# Swap by swap: a nanobody against a DUF1491 protein

The target is a DUF1491 domain-containing protein from Pseudomonadota.

Target sequence: MVMGLTTGLWVSAQVRICDRAFIPATVVRRGDPDAGTVLLKINRFEAGVTVYTQASSMGDGPAWSRGTGPSPVPETEADAYIARQVARDPDVWVLEIEDRKGQYQLDGKVV

Starting nanobody, numbered sequentially along the chain: EVQLVESGGGLVQAGGSLRLSCVASGISLGRNEQAWYRQPPGNERDWVATIINGYTDYADSVKGRFTVSRDNAKNTLYLQMNSLEPEDTATYYCWDGASNIWGQGTLVTVSS

Structure prediction before any mutation:
Amino acid sequence: MVMGLTTGLWVSAQVRICDRAFIPATVVRRGDPDAGTVLLKINRFEAGVTVYTQASSMGDGPAWSRGTGPSPVPETEADAYIARQVARDPDVWVLEIEDRKGQYQLDGKVV
Amino acid sequence: EVQLVESGGGLVQAGGSLRLSCVASGISLGRNEQAWYRQPPGNERDWVATIINGYTDYADSVKGRFTVSRDNAKNTLYLQMNSLEPEDTATYYCWDGASNIWGQGTLVTVSS
Repeated sequence: MVMGLTTGLWVSAQVRICDRAFIPATVVRRGDPDAGTVLLKINRFEAGVTVYTQASSMGDGPAWSRGTGPSPVPETEADAYIARQVARDPDVWVLEIEDRKGQYQLDGKVV
Repeated sequence: EVQLVESGGGLVQAGGSLRLSCVASGISLGRNEQAWYRQPPGNERDWVATIINGYTDYADSVKGRFTVSRDNAKNTLYLQMNSLEPEDTATYYCWDGASNIWGQGTLVTVSS
């Protein structure tokens, strides 16, 4: 569950939002549509990549933490991180957002 | 509409090589996660190799002998298998993570 939606519906909604904003979004892998969590790969190319993981929240909306750390990393490091998370939990979704201009608005707060 | 079709399997002697292909239609393989799996006769399906974008990883039993790669212009996933052993005998399947679609498999038989 992400923001009261099943994970599959939430991911689909993000893809549609990005499409309307002309931000390329790719489902890198599907996870469990109901129980899966999401890894968000925010790829800003020369500015680096950040991978967000879902965090617990008692408040309104979702919470995210920076799984790859506080600063953007090279894409190869981000992809290695993703591979490790997928190996530990095959139900996880991976969504890549190619956010060259920093325009993508992450749905939720970063903790 | 989405299909993955494996080819390149066959009979090969131990020590030999084969290159498997997996041609995708209806989707772009691009930056998605793909993997190769294999099912030895009478056994469960085992993971062989994974590619995510350009990152690759392998099962310990095939490291150094197998190489997964992707040619985006041909929308094709490859598995280069070298130094084949009889234990590599299996039906090999490709899988695309974005669509969660499997190919129908291609049989590899490695004889002594």

All structures and outcomes here are computed rather than measured, with each effect judged by comparing predicted interfaces.

## Step 1: Gly54 to Ser

Swapping Gly54 to Ser, in the binder's CDR2 loop, gives a better predicted binder than the starting design. Glycine has no lasting contact with the target, whereas serine's small polar side chain just reaches the target's helical Thr76. Elsewhere, binder Asn32 settles against target Val28. Since the serine contact is so light, some of the benefit may come from how the loops sit. This variant becomes the parent, the best design so far and the base for the next swap.

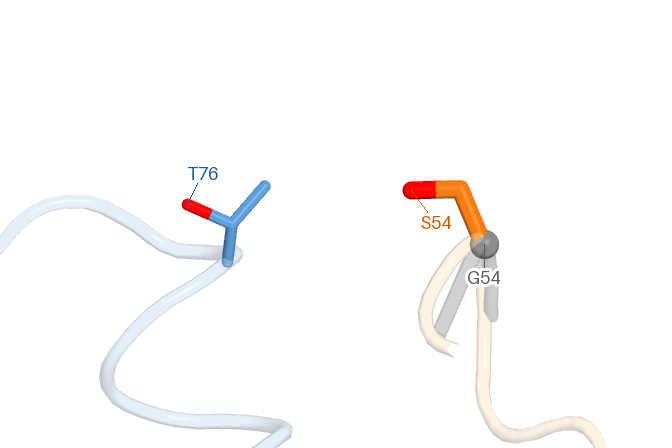
Gly54 to Ser beside target Thr76, with the old residue in gray, the new side chain in orange and the target's residue in blue. Dashes in these pictures mark polar contacts in a single prediction; the description keeps to bonds found in a majority of the models.

## Step 2: Ala98 to Leu

Ala98 to Leu, in CDR3, is predicted to diminish binding sharply. In the parent, the backbone of Ala98 hydrogen-bonds to that of Val28, in a target strand. With leucine, the nanobody can no longer be placed reliably on the target. Backbones this close may leave little room for a larger side chain. Ala98 stays.

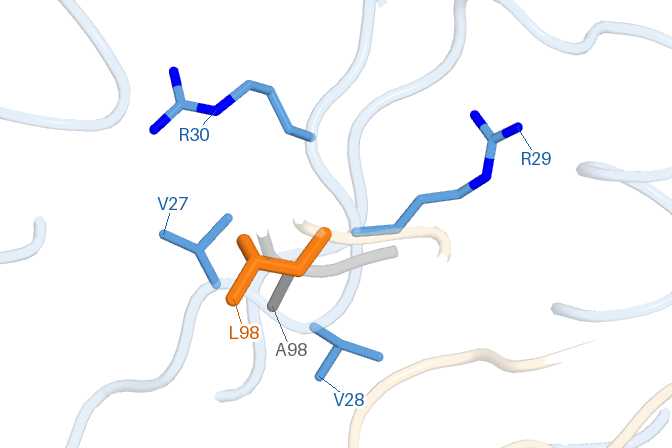
Ala98 to Leu, with target Val27, Val28, Arg29 and Arg30.

## Step 3: Arg31 to Tyr

With Arg31 to Tyr in CDR1, the design is expected to be a much weaker binder. The arginine forms salt bridges with target Glu75 and Glu96, despite lying near the target's positively charged Lys41. The tyrosine variant has no trustworthy modelled arrangement, so its contacts cannot be read. A neutral ring presumably cannot replace the charge pairing, and the parent keeps Arg31.

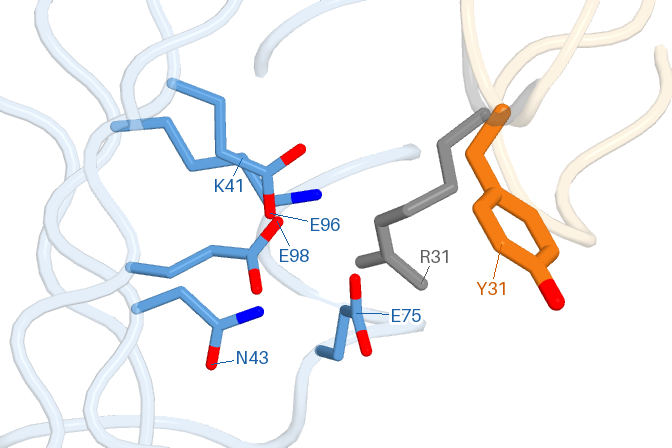
Arg31 to Tyr, laid onto the parent's pose, with target Lys41, Asn43, Glu75, Glu96 and Glu98.

## Step 4: Asn53 to Ser

Asn53 to Ser, in CDR2, leaves predicted binding about the same. Asparagine hydrogen-bonds to Glu75 and Asp79 on the target helix. The shorter serine keeps only the bond to Glu75, while the binder's neighboring Ile52 comes to rest against Asp79. Either that contact compensates or the lost bond contributes little. The swap is not carried forward.

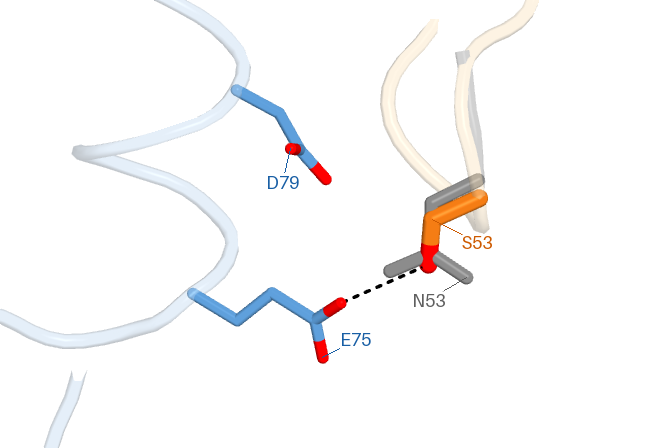
Asn53 to Ser, with target Glu75 and Asp79.

## Step 5: Ala98 to Trp

Changing Ala98 to Trp makes a far poorer predicted binder. Where alanine allows a backbone hydrogen bond to target Val28, tryptophan leaves the whole docking uncertain. As with leucine, the likely difficulty is fitting a bulky group so near the target strand. The parent is unchanged.

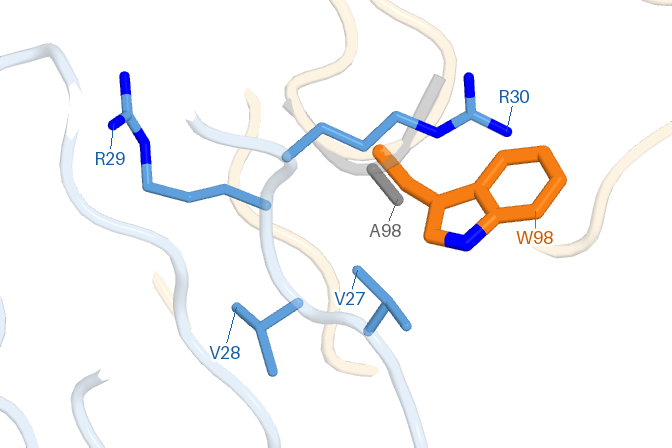
Ala98 to Trp, alongside the target stretch from Val27 to Arg30.

## Step 6: Tyr55 to Lys

The CDR2 swap Tyr55 to Lys is predicted to diminish binding greatly. Tyrosine lies across Asp79, Ala80 and Ala83 of the target helix, and with lysine no dependable complex emerges. Lysine could in principle pair with Asp79, but small alanines offer a shallow, nonpolar surface that probably suits a broad ring better than a flexible charged chain. Tyr55 is retained.

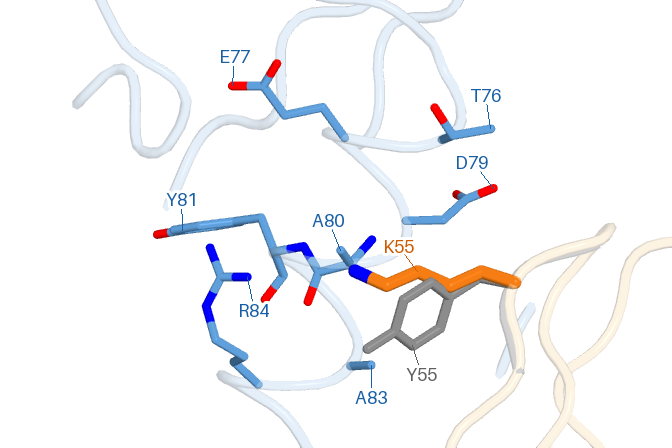
Tyr55 to Lys, laid onto the parent's pose, with target residues including Asp79, Ala80, Ala83 and Arg84.

## Step 7: Asn32 to Lys

Asn32 to Lys, in CDR1, yields a far better predicted binder. Asparagine rests against target Val28 alone, while lysine lies against both Thr26 and Val28. No salt bridge appears, which suggests that lysine helps through the long hydrocarbon portion of its side chain, covering more of the strand.

The backbone hydrogen bond between binder Ala98 and target Val28 is lost along the way, so a design can improve while giving up a contact. Lys32 joins Ser54 in the new parent.

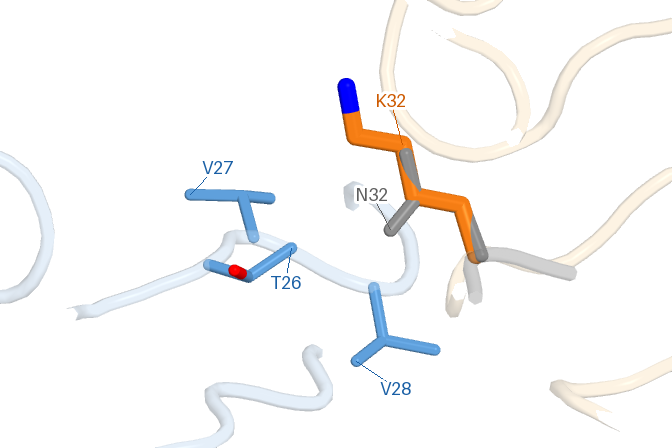
Asn32 to Lys, with target Thr26, Val27 and Val28.

## Step 8: Arg31 to Leu

A much weaker binder is expected from Arg31 to Leu. The salt bridges to target Glu75 and Glu96 disappear, and leucine only grazes target Val28. A shorter, nonpolar side chain seems to offer this acidic patch little in exchange for the missing charge. The swap is dropped.

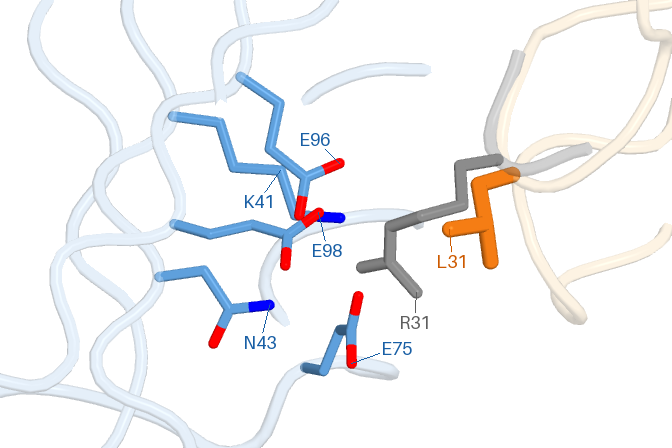
Arg31 to Leu, with target Lys41, Asn43, Glu75, Glu96 and Glu98.

## Step 9: Asn53 to Thr

Predicted binding is essentially unchanged by Asn53 to Thr. Threonine leans against target Glu75 but makes neither of asparagine's hydrogen bonds, to Glu75 or Asp79. The target's Asp79 instead meets binder Ile52 and gains a backbone hydrogen bond from binder Ser54. Neighbors in the loop may thus make up for what position 53 gives away. The parent keeps Asn53.

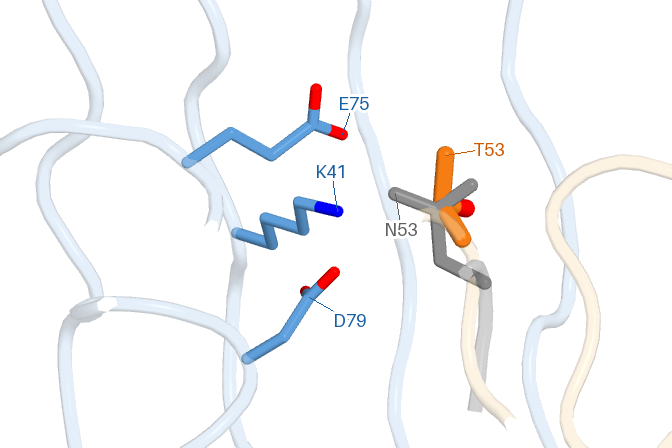
Asn53 to Thr, with target Lys41, Glu75 and Asp79.

## Step 10: Glu33 to Asp

Glu33 to Asp, in CDR1, gives neither a better nor a poorer predicted binder. Both residues make a backbone-to-backbone hydrogen bond with target Val28, and both sit against target Arg29 and form a salt bridge with it. Aspartate, shorter by one carbon, adds some contact with Val28. Keeping the charge and the main interactions plausibly explains the even result, and Glu33 remains in the parent.

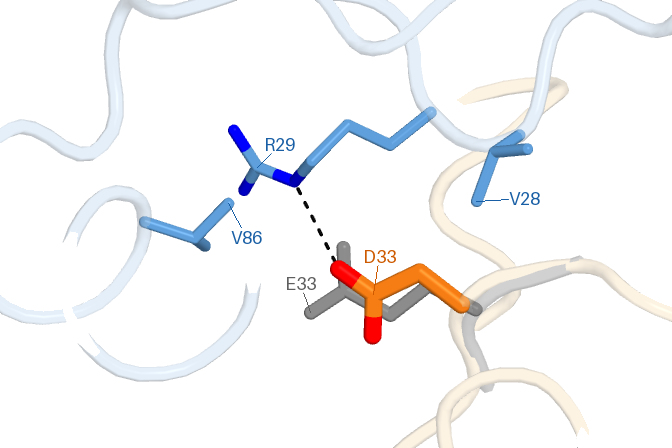
Glu33 to Asp, with target Val28, Arg29 and Val86.

## Step 11: Arg31 to Ala

Swapping Arg31 to Ala is predicted to diminish binding severely. Alanine makes only faint contact with target Val28 and Glu96, in place of salt bridges to Glu75 and Glu96. Because so small a residue is unlikely to clash, this result points to the loss of arginine's own interactions as the cause. Arg31 stays.

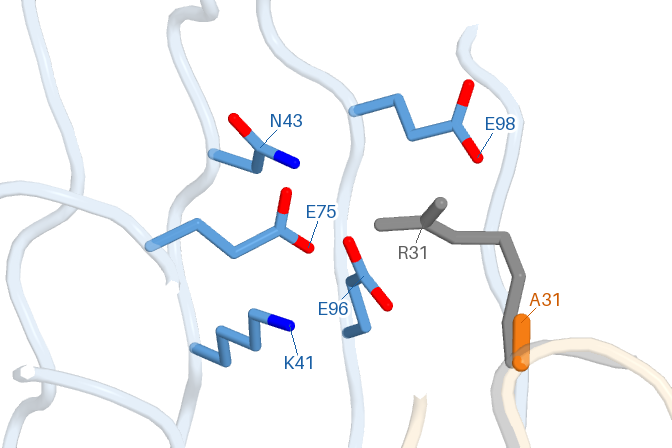
Arg31 to Ala, shown with target Lys41, Asn43, Glu75, Glu96 and Glu98.

## Step 12: Lys32 to Ile

Lys32 to Ile produces a poorer predicted binder. Isoleucine still meets target Val28 but loses Thr26, and added contact between binder Arg31 and target Glu96 does not make up the difference. Like the original asparagine, isoleucine is shorter than lysine, so reach may matter more here than hydrophobicity. A role for lysine's charge cannot be excluded, since both alternatives are neutral. The parent keeps Lys32.

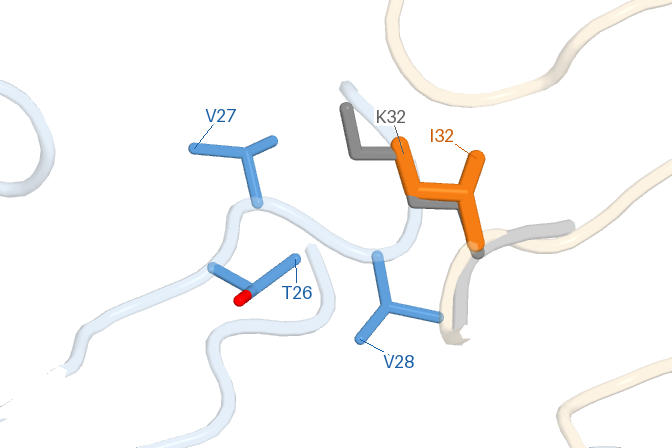
Lys32 to Ile, beside target Thr26, Val27 and Val28.

## Step 13: Arg31 to Glu

The design carrying Arg31 to Glu is expected to be a far weaker binder. Glutamate loses the salt bridges to target Glu75 and Glu96 and merely brushes Val28 and Glu96. It also forms no pair with the target's nearby Lys41. The surrounding glutamates probably dominate this patch and make a negative charge unwelcome. The swap is discarded.

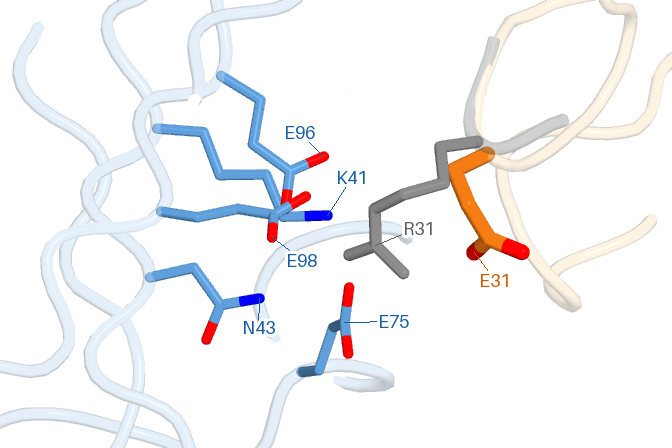
Arg31 to Glu, with Lys41, Asn43, Glu75, Glu96 and Glu98 of the target.

## Step 14: Ala98 to Gln

Ala98 to Gln is predicted to diminish binding. In the current parent, alanine only skims target Val27, Val28, Arg29 and Arg30, and glutamine does the same, so the contacts do not explain the drop. Together with leucine and tryptophan, tried in an earlier parent, it suggests that extra size is unwelcome here whether polar or not. Ala98 is retained.

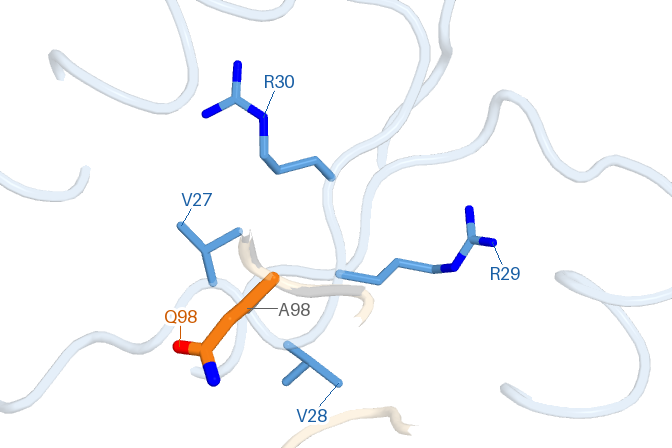
Ala98 to Gln, with target Val27, Val28, Arg29 and Arg30.

## Step 15: Asn53 to Val

With Asn53 to Val, the design is expected to bind about as well as the parent. Valine's side chain cannot hydrogen-bond to target Glu75 or Asp79 and simply rests against Glu75. Binder Ile52 meanwhile trades its contact with target Ala83 for one with Asp79. That even a nonpolar residue is tolerated implies that asparagine's hydrogen bonds bring little net benefit, perhaps because water can satisfy the same groups. The parent stands.

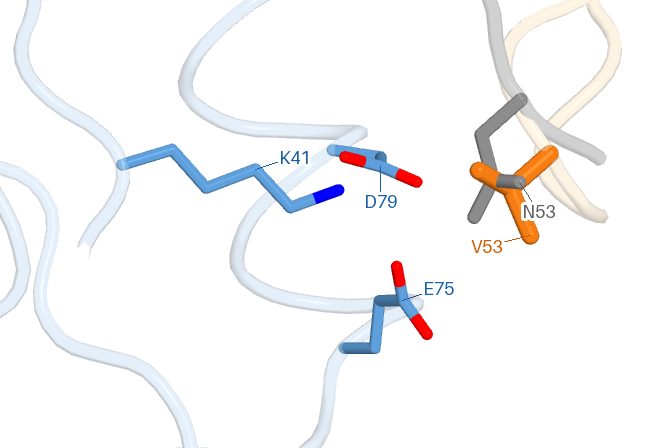
Asn53 to Val, beside target Lys41, Glu75 and Asp79.

## Step 16: Glu33 to Met

Glu33 to Met is predicted to boost binding. Methionine preserves the backbone hydrogen bond to target Val28 and still lies along Arg29. It gives up the salt bridge to that arginine but reaches Val86 on the target helix. In CDR2, binder Ser54 gains a hydrogen bond to target Thr76, and binder Ile52 moves its contact from target Ala83 to Asp79.

A flexible nonpolar chain spanning strand and helix, together with these adjustments, appears to be worth more than the charge pair. Met33 is carried forward with Lys32 and Ser54.

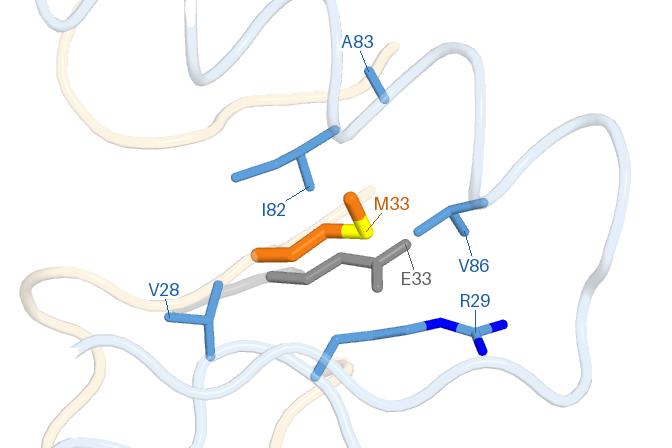
Glu33 to Met, with target Val28, Arg29, Ile82, Ala83 and Val86.

## Step 17: Arg31 to Ile

A poorer predicted binder results from Arg31 to Ile. In this parent, arginine's salt bridges extend to target Glu98 as well as Glu75 and Glu96. Isoleucine replaces them with close contact to Thr26 and Glu96.

The effects spread to CDR2. Binder Asn53 and Ser54 lose their respective hydrogen bonds to target Asp79 and Thr76, and target Ala83 now meets binder Ile52 instead of Tyr55. Nonpolar contact evidently falls short of charge pairing at this site, and Arg31 stays.

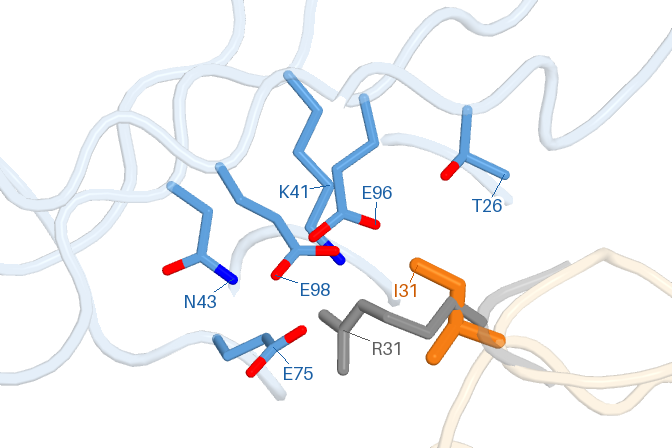
Arg31 to Ile, with target Thr26, Lys41, Asn43, Glu75, Glu96 and Glu98.

## Step 18: Gly97 to Leu

Gly97 to Leu, in CDR3, is expected to make a much weaker binder. Glycine's backbone hydrogen-bonds to that of Arg30, in a target loop, whereas leucine holds no consistent contact with the target. The nanobody shifts position, and the hydrogen bonds from binder Asn53 to target Asp79 and from binder Ser54 to target Thr76 are lost. Glycine probably permits a close approach or a backbone shape that leucine cannot match. The swap is not kept.

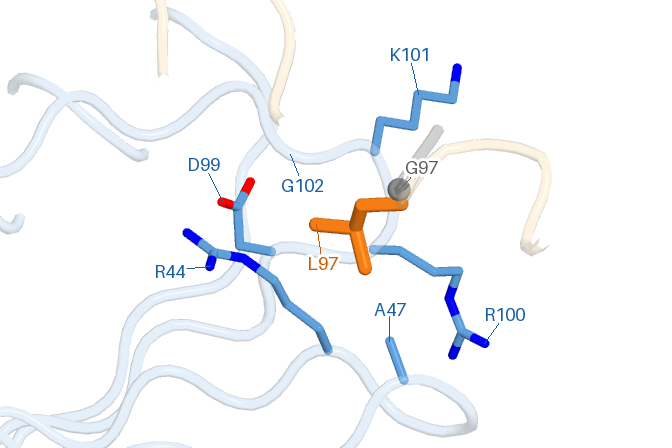
Gly97 to Leu, with the parent laid onto the new pose and target Arg44, Ala47, Asp99, Arg100, Lys101 and Gly102 drawn.

## The best design

The best design combines Gly54 to Ser, Asn32 to Lys and Glu33 to Met. It is a far better predicted binder than the starting nanobody, and its interface is modelled with confidence.

Final sequence: EVQLVESGGGLVQAGGSLRLSCVASGISLGRKMQAWYRQPPGNERDWVATIINSYTDYADSVKGRFTVSRDNAKNTLYLQMNSLEPEDTATYYCWDGASNIWGQGTLVTVSS

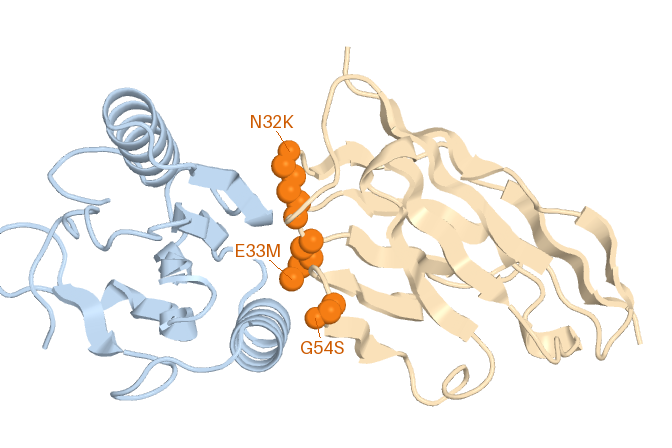
The whole final complex, with the target in pale blue, the binder in pale orange and the changed side chains Lys32, Met33 and Ser54 as orange spheres.

## What this target wants from a binder

In CDR1, the predictions favor arginine at position 31, facing the target's Glu75, Glu96 and Glu98. Aromatic, aliphatic, small and acidic replacements all fare worse. Position 32 does best with a long side chain, lysine, that spans target Thr26 and Val28. Position 33 favors flexible, nonpolar methionine, which touches target Arg29 and Val86 while its backbone bonds to Val28. Salt bridges therefore need individual judgment: those at position 31 appear central, while the one at 33 can be traded away.

In CDR2, which meets the target helix, the predictions favor tyrosine's ring at 55 over target Asp79, Ala80 and Ala83, and serine over glycine at 54, beside target Thr76. Binder Ile52 contacts target Asp79 and Ile82, though no swap tests it. Position 53 is forgiving, accepting asparagine, serine, threonine or valine about equally.

In CDR3, the predictions favor staying small, with Gly97 and Ala98 close to the target segment from Val27 to Arg30. The changes to avoid are adding bulk there, removing the positive charge at 31, shortening the side chain at 32 and exchanging the ring at 55 for lysine.